# Nanobody variants against a rubrerythrin domain protein

The starting design is a nanobody (VHH) modelled against a mostly helical surface of a rubrerythrin diiron-binding domain-containing protein from Eubacteriales. All structures and changes in binding here come from computation, not experiment.

Target: MDSKLIEKLQTYIKAELGDAALYRELAKMAPNEMQMNLLMDMAADEQSHADDFKIIYKDLTGEVYRPPIPPSNLNMPYTDILRDRVIDETGDFRKYMHDHQEYFADETLREAFFRAGIDENVHAVRLLNFINSPE

Starting design: EVQLVESGGGLVQPGGSLRLSCAASGFTLSSYISSWVRQAPGKGLEWIGRIALKGVTNYNPSLKSLVTISRDNSKNTLYLQMNSLRAEDTATYYCATKKRTLRPELAPIYWGQGTTVTVSS

Co-folded model of the target and the binder:
């Protein structure tokens, strides 16, 4: 019945935890305090998305899902990582908004996907601003 | 109005079995997260287990060989099957439930009145 949703939640939890870890690493590389602080806020956002999905996963299965965190790919210049992240964040925005529509009848899924989708778009705008503000 | 009514308690001999029921009204049981909890005389609450929306159960490790939780959605009823009962299983048994939410720490817990099980010769 919900095996597609369960697999999707597992994938999303793992991805969000990886993204949180990546933004924490990027904050260490940030050229100024403003970018560092906003990247840490974005890491917290990604963690909160994972936390929402974990709650739903536990409600559906009775199990806590604690995947290994994917390693961060930091083998390129800071601004190149930001450019890759813009692409990923805008893709995640579209994906979560499609999920929001698909699962609209379930109040907790609707809320989780909507918030995650909105946050990913905000992140993309911030990342573009960082790319254009080298100091 | 959320209501839970436990039934099926009573006197049972050591080694015996008993099935408790928790009839739910005012909400759909399968839309909530439900648990069994017990309280032995003079002691604190002891969590027995819960049942997930997909029917997967999660138990207190110290009780897991003793108990089985199930749910009949057509009757809106939660069950606790207890086997190989011992005197230490004498307690008041409660079902408890809370609505699904992304803020589970803030969700109110609804309790039944409890049903008493006495394990004695």
């Amino acid at each position: 019945m919900d095996s597609k949703l369960i697999e999707k939640l597992q994938t999303y939890i793992k991805a969000e935890l990886g993204d949180a870890a990546l933004y924490r690493e990027l904050a260490k590389m940030a050229p100024n305090e403003m970018q560092m602080n906003l990247l840490m806020d974005m890491a917290a956002d990604e963690q909160s998305h994972a936390d929402d999905f974990k709650i739903i996963y536990k409600d559906l299965t009775g199990e806590v899902y604690r995947p290994p965190i994917p390693p961060s790919n930091l083998n390129m210049p800071y601004t190149d990582i930001l450019r890759d992240r813009v692409i990923d964040e805008t893709g995640d925005f579209r994906k979560y908004m499609h999920d929001h529509q698909e699962y609209f009848a379930d109040e907790t899924l609707r809320e989780a996907f909507f918030r995650a989708g909105i946050d990913e778009n905000v992140h993309a705008v911030r990342l573009l601003n960082f790319i254009n503000s080298p100091e | 109005e959320v209501q839970l009514v436990e039934s099926g308690g009573g006197l049972v001999q050591p080694g015996g079995s008993l099935r408790l029921s928790c009839a739910a009204s005012g909400f759909t049981l399968s839309s909530y997260i439900s648990s069994w909890v017990r309280q032995a005389p003079g002691k604190g609450l002891e969590w027995i287990g819960r049942i997930a929306l997909k029917g997967v159960t999660n138990y207190n490790p110290s009780l897991k060989s003793l108990v089985t939780i199930s749910r009949d959605n057509s009757k809106n009823t939660l069950y606790l099957q207890m086997n190989s009962l011992r005197a230490e299983d004498t307690a008041t048994y409660y079902c408890a439930t809370k609505k699904r939410t992304l803020r589970p720490e803030l969700a109110p817990i609804y309790w039944g009145q409890g049903t008493t099980v006495t394990v004695s010769s």

Numbering runs sequentially along each chain, with no antibody scheme. In CDR2, the binder's L53 and K54 form backbone hydrogen bonds with target D59 and L60, while I33 of CDR1 rests against target D59. In CDR3, R100 makes salt bridges to target D59 and D106, L102 nestles among target D52, I56, T108, E111 and A112, and P104 lies on target I55. Binder R50 sits near a like charge, target K58.

## The CDR3 loop and the start of CDR2

The first candidate, A52L with L102V, is expected to be a far weaker binder than the start. It cannot be placed reliably, so its contacts are unknown. Valine may be too short to fill L102's site, and leucine may crowd a spot where A52 only grazes target residues 58–62.

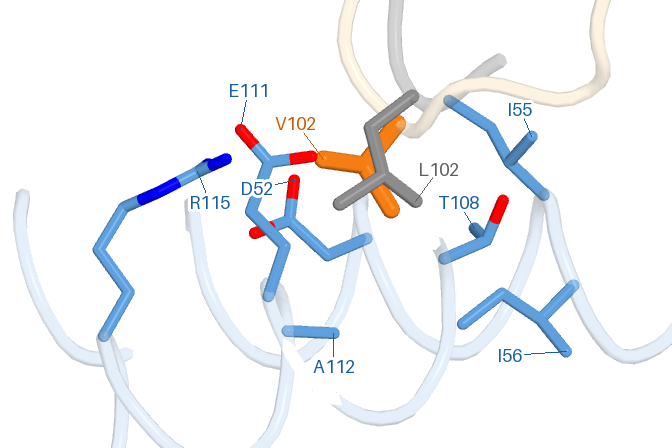
L102V beside target D52, I56, T108, E111 and A112, with the old side chain gray, the new one orange and the target's residues blue. Throughout, dashed lines are the polar contacts of just the one model drawn; only those that persist from model to model count as bonds in the text.

T101Q with P104V is predicted to destabilize the complex greatly. Binder T101 only brushes the target, whereas P104 leans on target I55. No dependable structure emerges, but losing proline could loosen the loop, and glutamine needs more room than threonine.

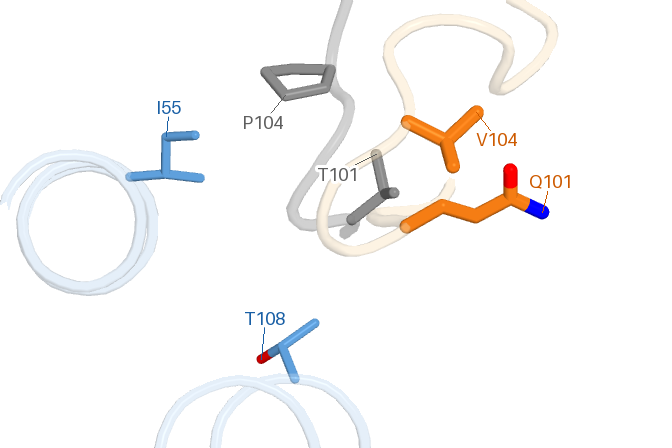
P104V and T101Q, laid onto the earlier design's pose, near target I55 and T108.

With A52S and R100Y, the nanobody is much less likely to bind, by the model. Its placement is uncertain. Tyrosine cannot reproduce arginine's salt bridges to target D59 and D106, a plausible cost, though the serine may contribute.

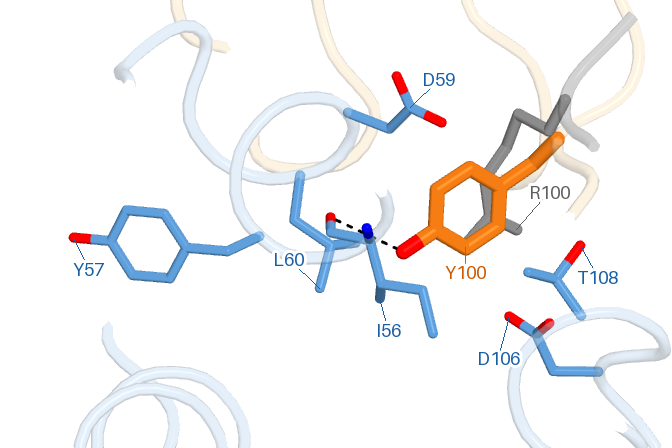
R100Y among target I56, D59, L60, D106 and T108.

K54L alone is predicted to stabilize the complex. Leucine keeps the backbone hydrogen bond to target L60 and the contacts with target I6 and L60, and it also reaches target D2. A nonpolar side chain probably suits the two hydrophobic neighbours better than a charged one. This candidate becomes the running best.

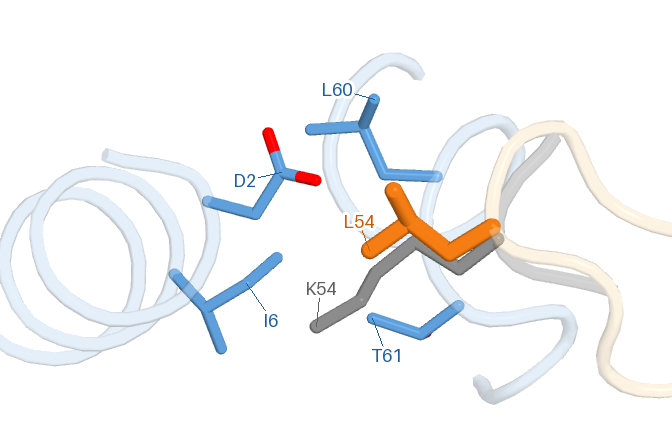
K54L with target D2, I6, L60 and T61.

Adding L102T and P104Y gives what is expected to be a much weaker binder than the running best. With no reliable pose, the cause is open. Threonine offers less nonpolar surface to target I56 and A112, while tyrosine puts a large ring where compact proline meets target I55.

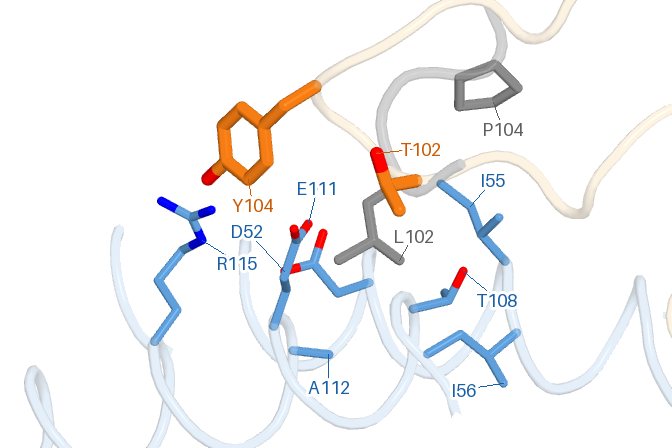
L102T and P104Y near target D52, I55, I56, T108 and A112.

The model makes A52K with T101A far less likely to bind, and finds no convincing arrangement for it. In the running best, A52 touches target T61, where a long lysine may not fit. Alanine also trims a side chain that skims target I55 and T108.

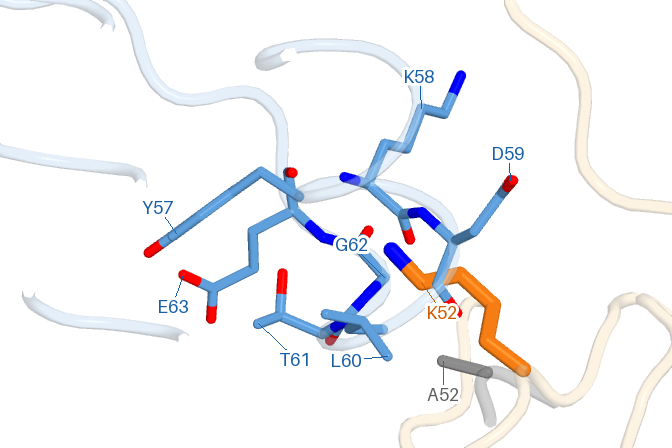
A52K, laid onto the earlier design's pose, beside target residues Y57 through E63.

Together, L53I and R100Y are predicted to destabilize the complex severely. Beforehand, L53 lies against target D59 and L60, and R100 pairs with target D59 and D106. The new contacts cannot be established, so the loss of positive charge is only a possible explanation.

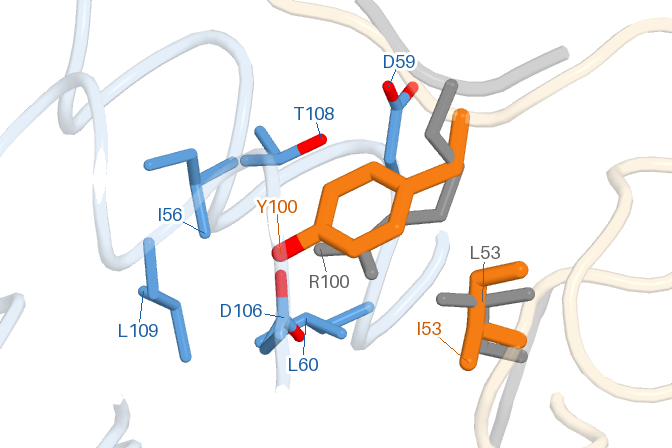
R100Y and L53I with target D59, L60, D106 and T108.

## Around target D59 and the adjoining loop

The candidate with N58V and K98R is expected to be a stronger binder. Valine rests on target G62, as asparagine does. Binder K98 has no lasting contact, but R98 forms a salt bridge to target D59, while binder R100 gives up that bridge and keeps the one to target D106. Having one arginine for each acid may be favorable, although valine's share cannot be separated. Both mutations are carried forward.

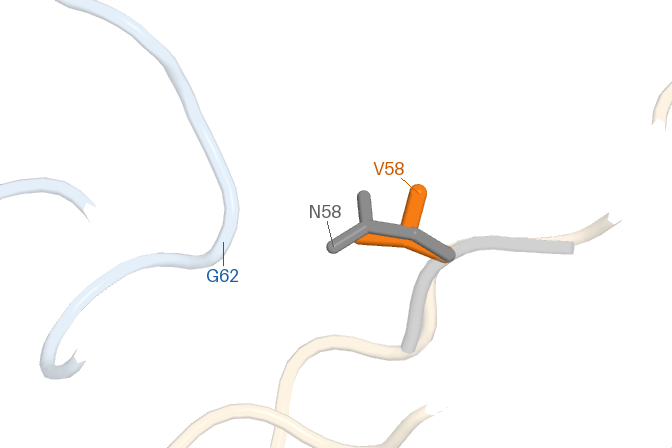
N58V next to target G62.

I33G with A52S leaves the nanobody far less likely to bind, by the model. Serine keeps the contact with target T61 and adds a hydrogen bond to the backbone of target L60, and binder V56 settles on target T61 too. However, glycine loses isoleucine's contact with target D59, whose salt bridge shifts from binder R98 back to R100. The disruption around that acid seems to outweigh the gains.

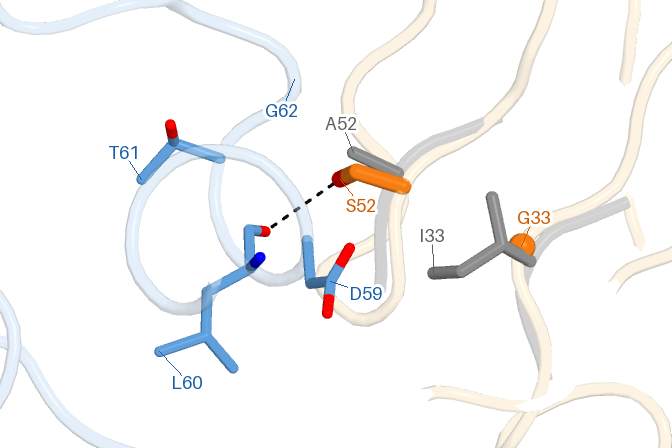
A52S and I33G beside target D59, L60, T61 and G62.

L53I paired with V56K is predicted to stabilize the complex. Isoleucine preserves leucine's backbone hydrogen bond to target D59 and its contacts with target D59 and L60. Where valine only grazes target T61, lysine lies along target E63 and forms a salt bridge with it. That bridge is the visible difference, though neither mutation is tested alone. Both join the running best.

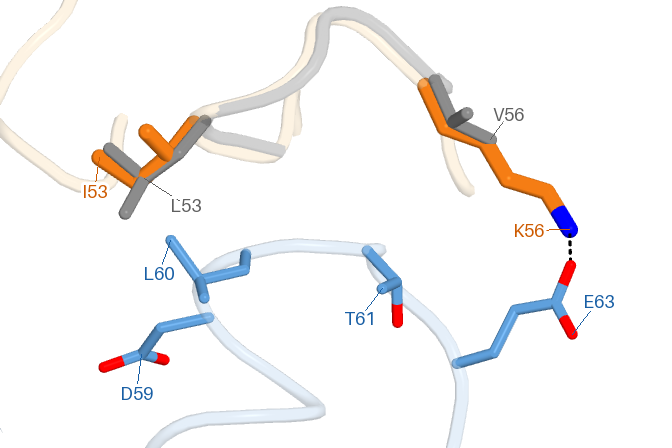
L53I and V56K with target D59, L60, T61 and E63.

## The acidic residues and the helical surface

A weaker binder is expected from K56H with R100Y. Histidine touches target T61 but forfeits the salt bridge to target E63. Tyrosine trades the bridge to target D106 for a hydrogen bond and spreads over target I56, D59, L60 and T108, while binder T101 gains a backbone hydrogen bond to target D59. These additions apparently do not repay the lost charge pairs.

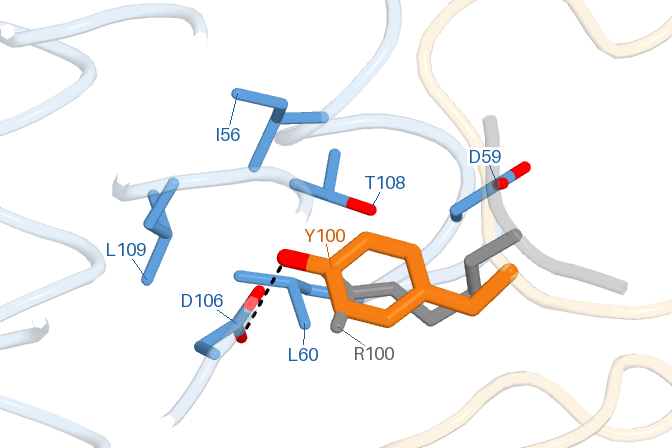
R100Y amid target I56, D59, L60, D106 and T108.

By the model, I33H with L102W is much less likely to bind. No trustworthy pose results. Tryptophan may be too large for the site that leucine occupies, and histidine may not reproduce isoleucine's fit against target D59.

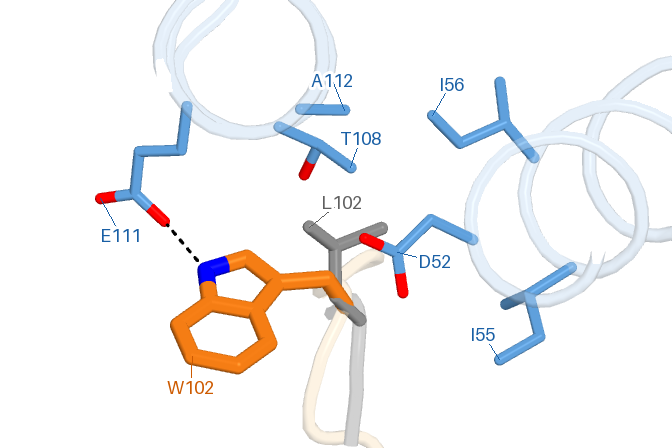
L102W with target D52, I56, T108, E111 and A112.

Combining A52L and L102F is predicted to destabilize the complex sharply. The geometry is unresolved, but both mutations enlarge side chains that already touch the target, so crowding is a reasonable guess.

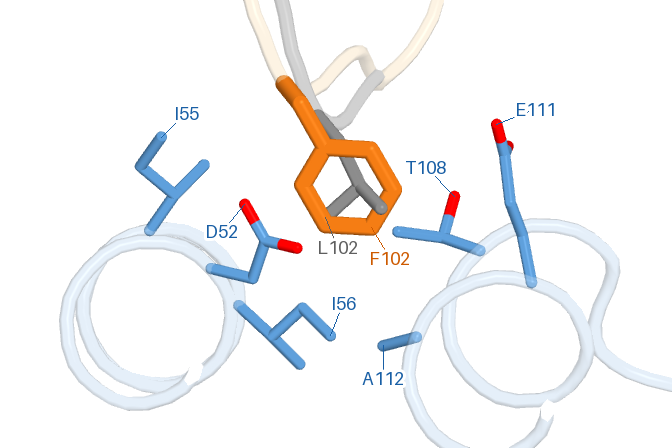
L102F beside target D52, I56, T108, E111 and A112.

L54E with R100Y is expected to make a far weaker binder. Glutamate keeps its hold on target L60, including the backbone hydrogen bond, but exchanges target D2 and I6 for M1. Tyrosine contacts target I56, D59 and T108, with a backbone hydrogen bond to the last, and the salt bridge to target D106 disappears. The likely costs are a charge added at a largely nonpolar patch and another removed beside an acid.

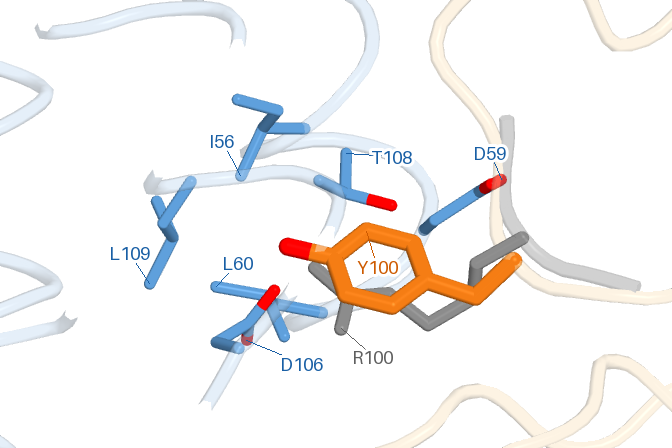
R100Y near target I56, D59, D106 and T108.

With K99N and R103N, binding is less likely, by the model. Binder K99 forms a salt bridge with target E107 in the running best, and asparagine loses it. Position 103 has no persistent contact either way. The lost bridge is the more direct explanation, though less positive charge near an acidic surface could also matter.

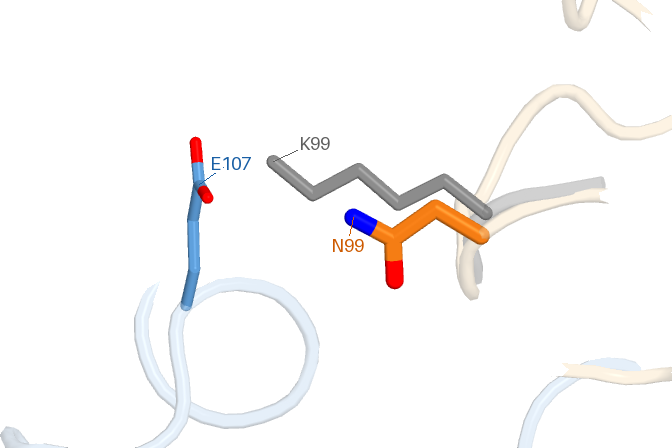
K99N and target E107.

I53L with R100K is predicted to destabilize the complex. Leucine makes the same contacts as isoleucine, lysine retains the salt bridge to target D106, and binder R50 gains a hydrogen bond to the backbone of target G62. The contacts do not explain this result.

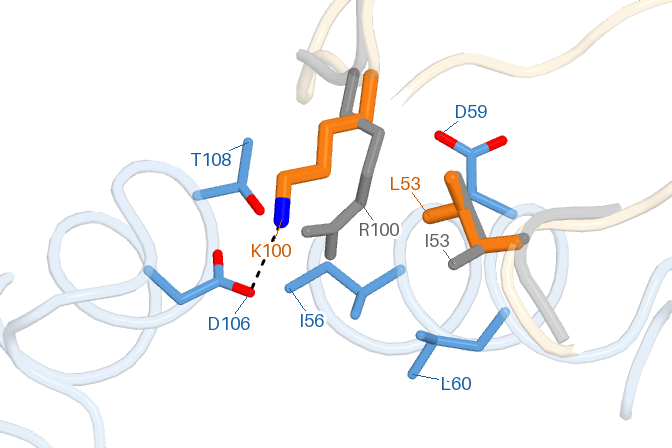
R100K and I53L with target D59, L60, D106 and T108.

## The whole interface

The best design overall carries L53I, K54L, V56K, N58V and K98R. It is expected to be a far stronger binder than the start, and its interface is modelled with confidence.

Final design: EVQLVESGGGLVQPGGSLRLSCAASGFTLSSYISSWVRQAPGKGLEWIGRIAILGKTVYNPSLKSLVTISRDNSKNTLYLQMNSLRAEDTATYYCATRKRTLRPELAPIYWGQGTTVTVSS

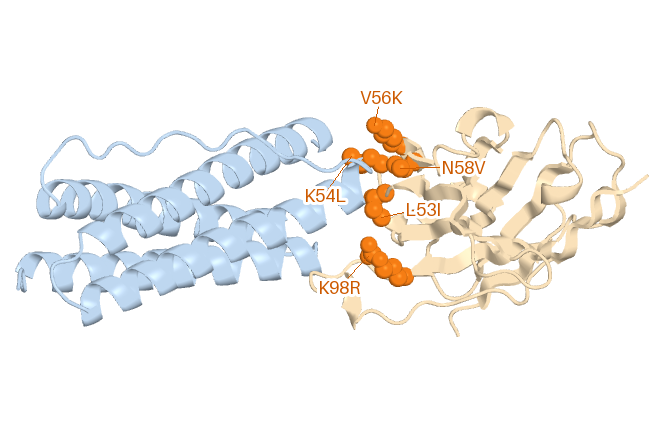
The whole final complex, with the target pale blue, the binder pale orange and the side chains that differ from the start as orange spheres.

The predictions favor positive side chains facing the target's acids: binder K56, R98, K99 and R100 pair with target E63, D59, E107 and D106, respectively. They also favor aliphatic side chains alongside these bridges: binder L54 on target I6 and L60, binder I33 and I53 against target D59, and binder L102 among the helical residues around target I56 and A112. Backbone hydrogen bonds from binder positions 53 and 54 hold CDR2 against the target.

The predictions disfavor neutral residues in place of the bridging ones, a charge at binder position 54, glycine or histidine at 33, anything tried that is bigger than alanine at 52, and replacements for L102 or P104. Apart from K54L, all these comparisons involve paired mutations, so the broad pattern is better supported than the role of any single position.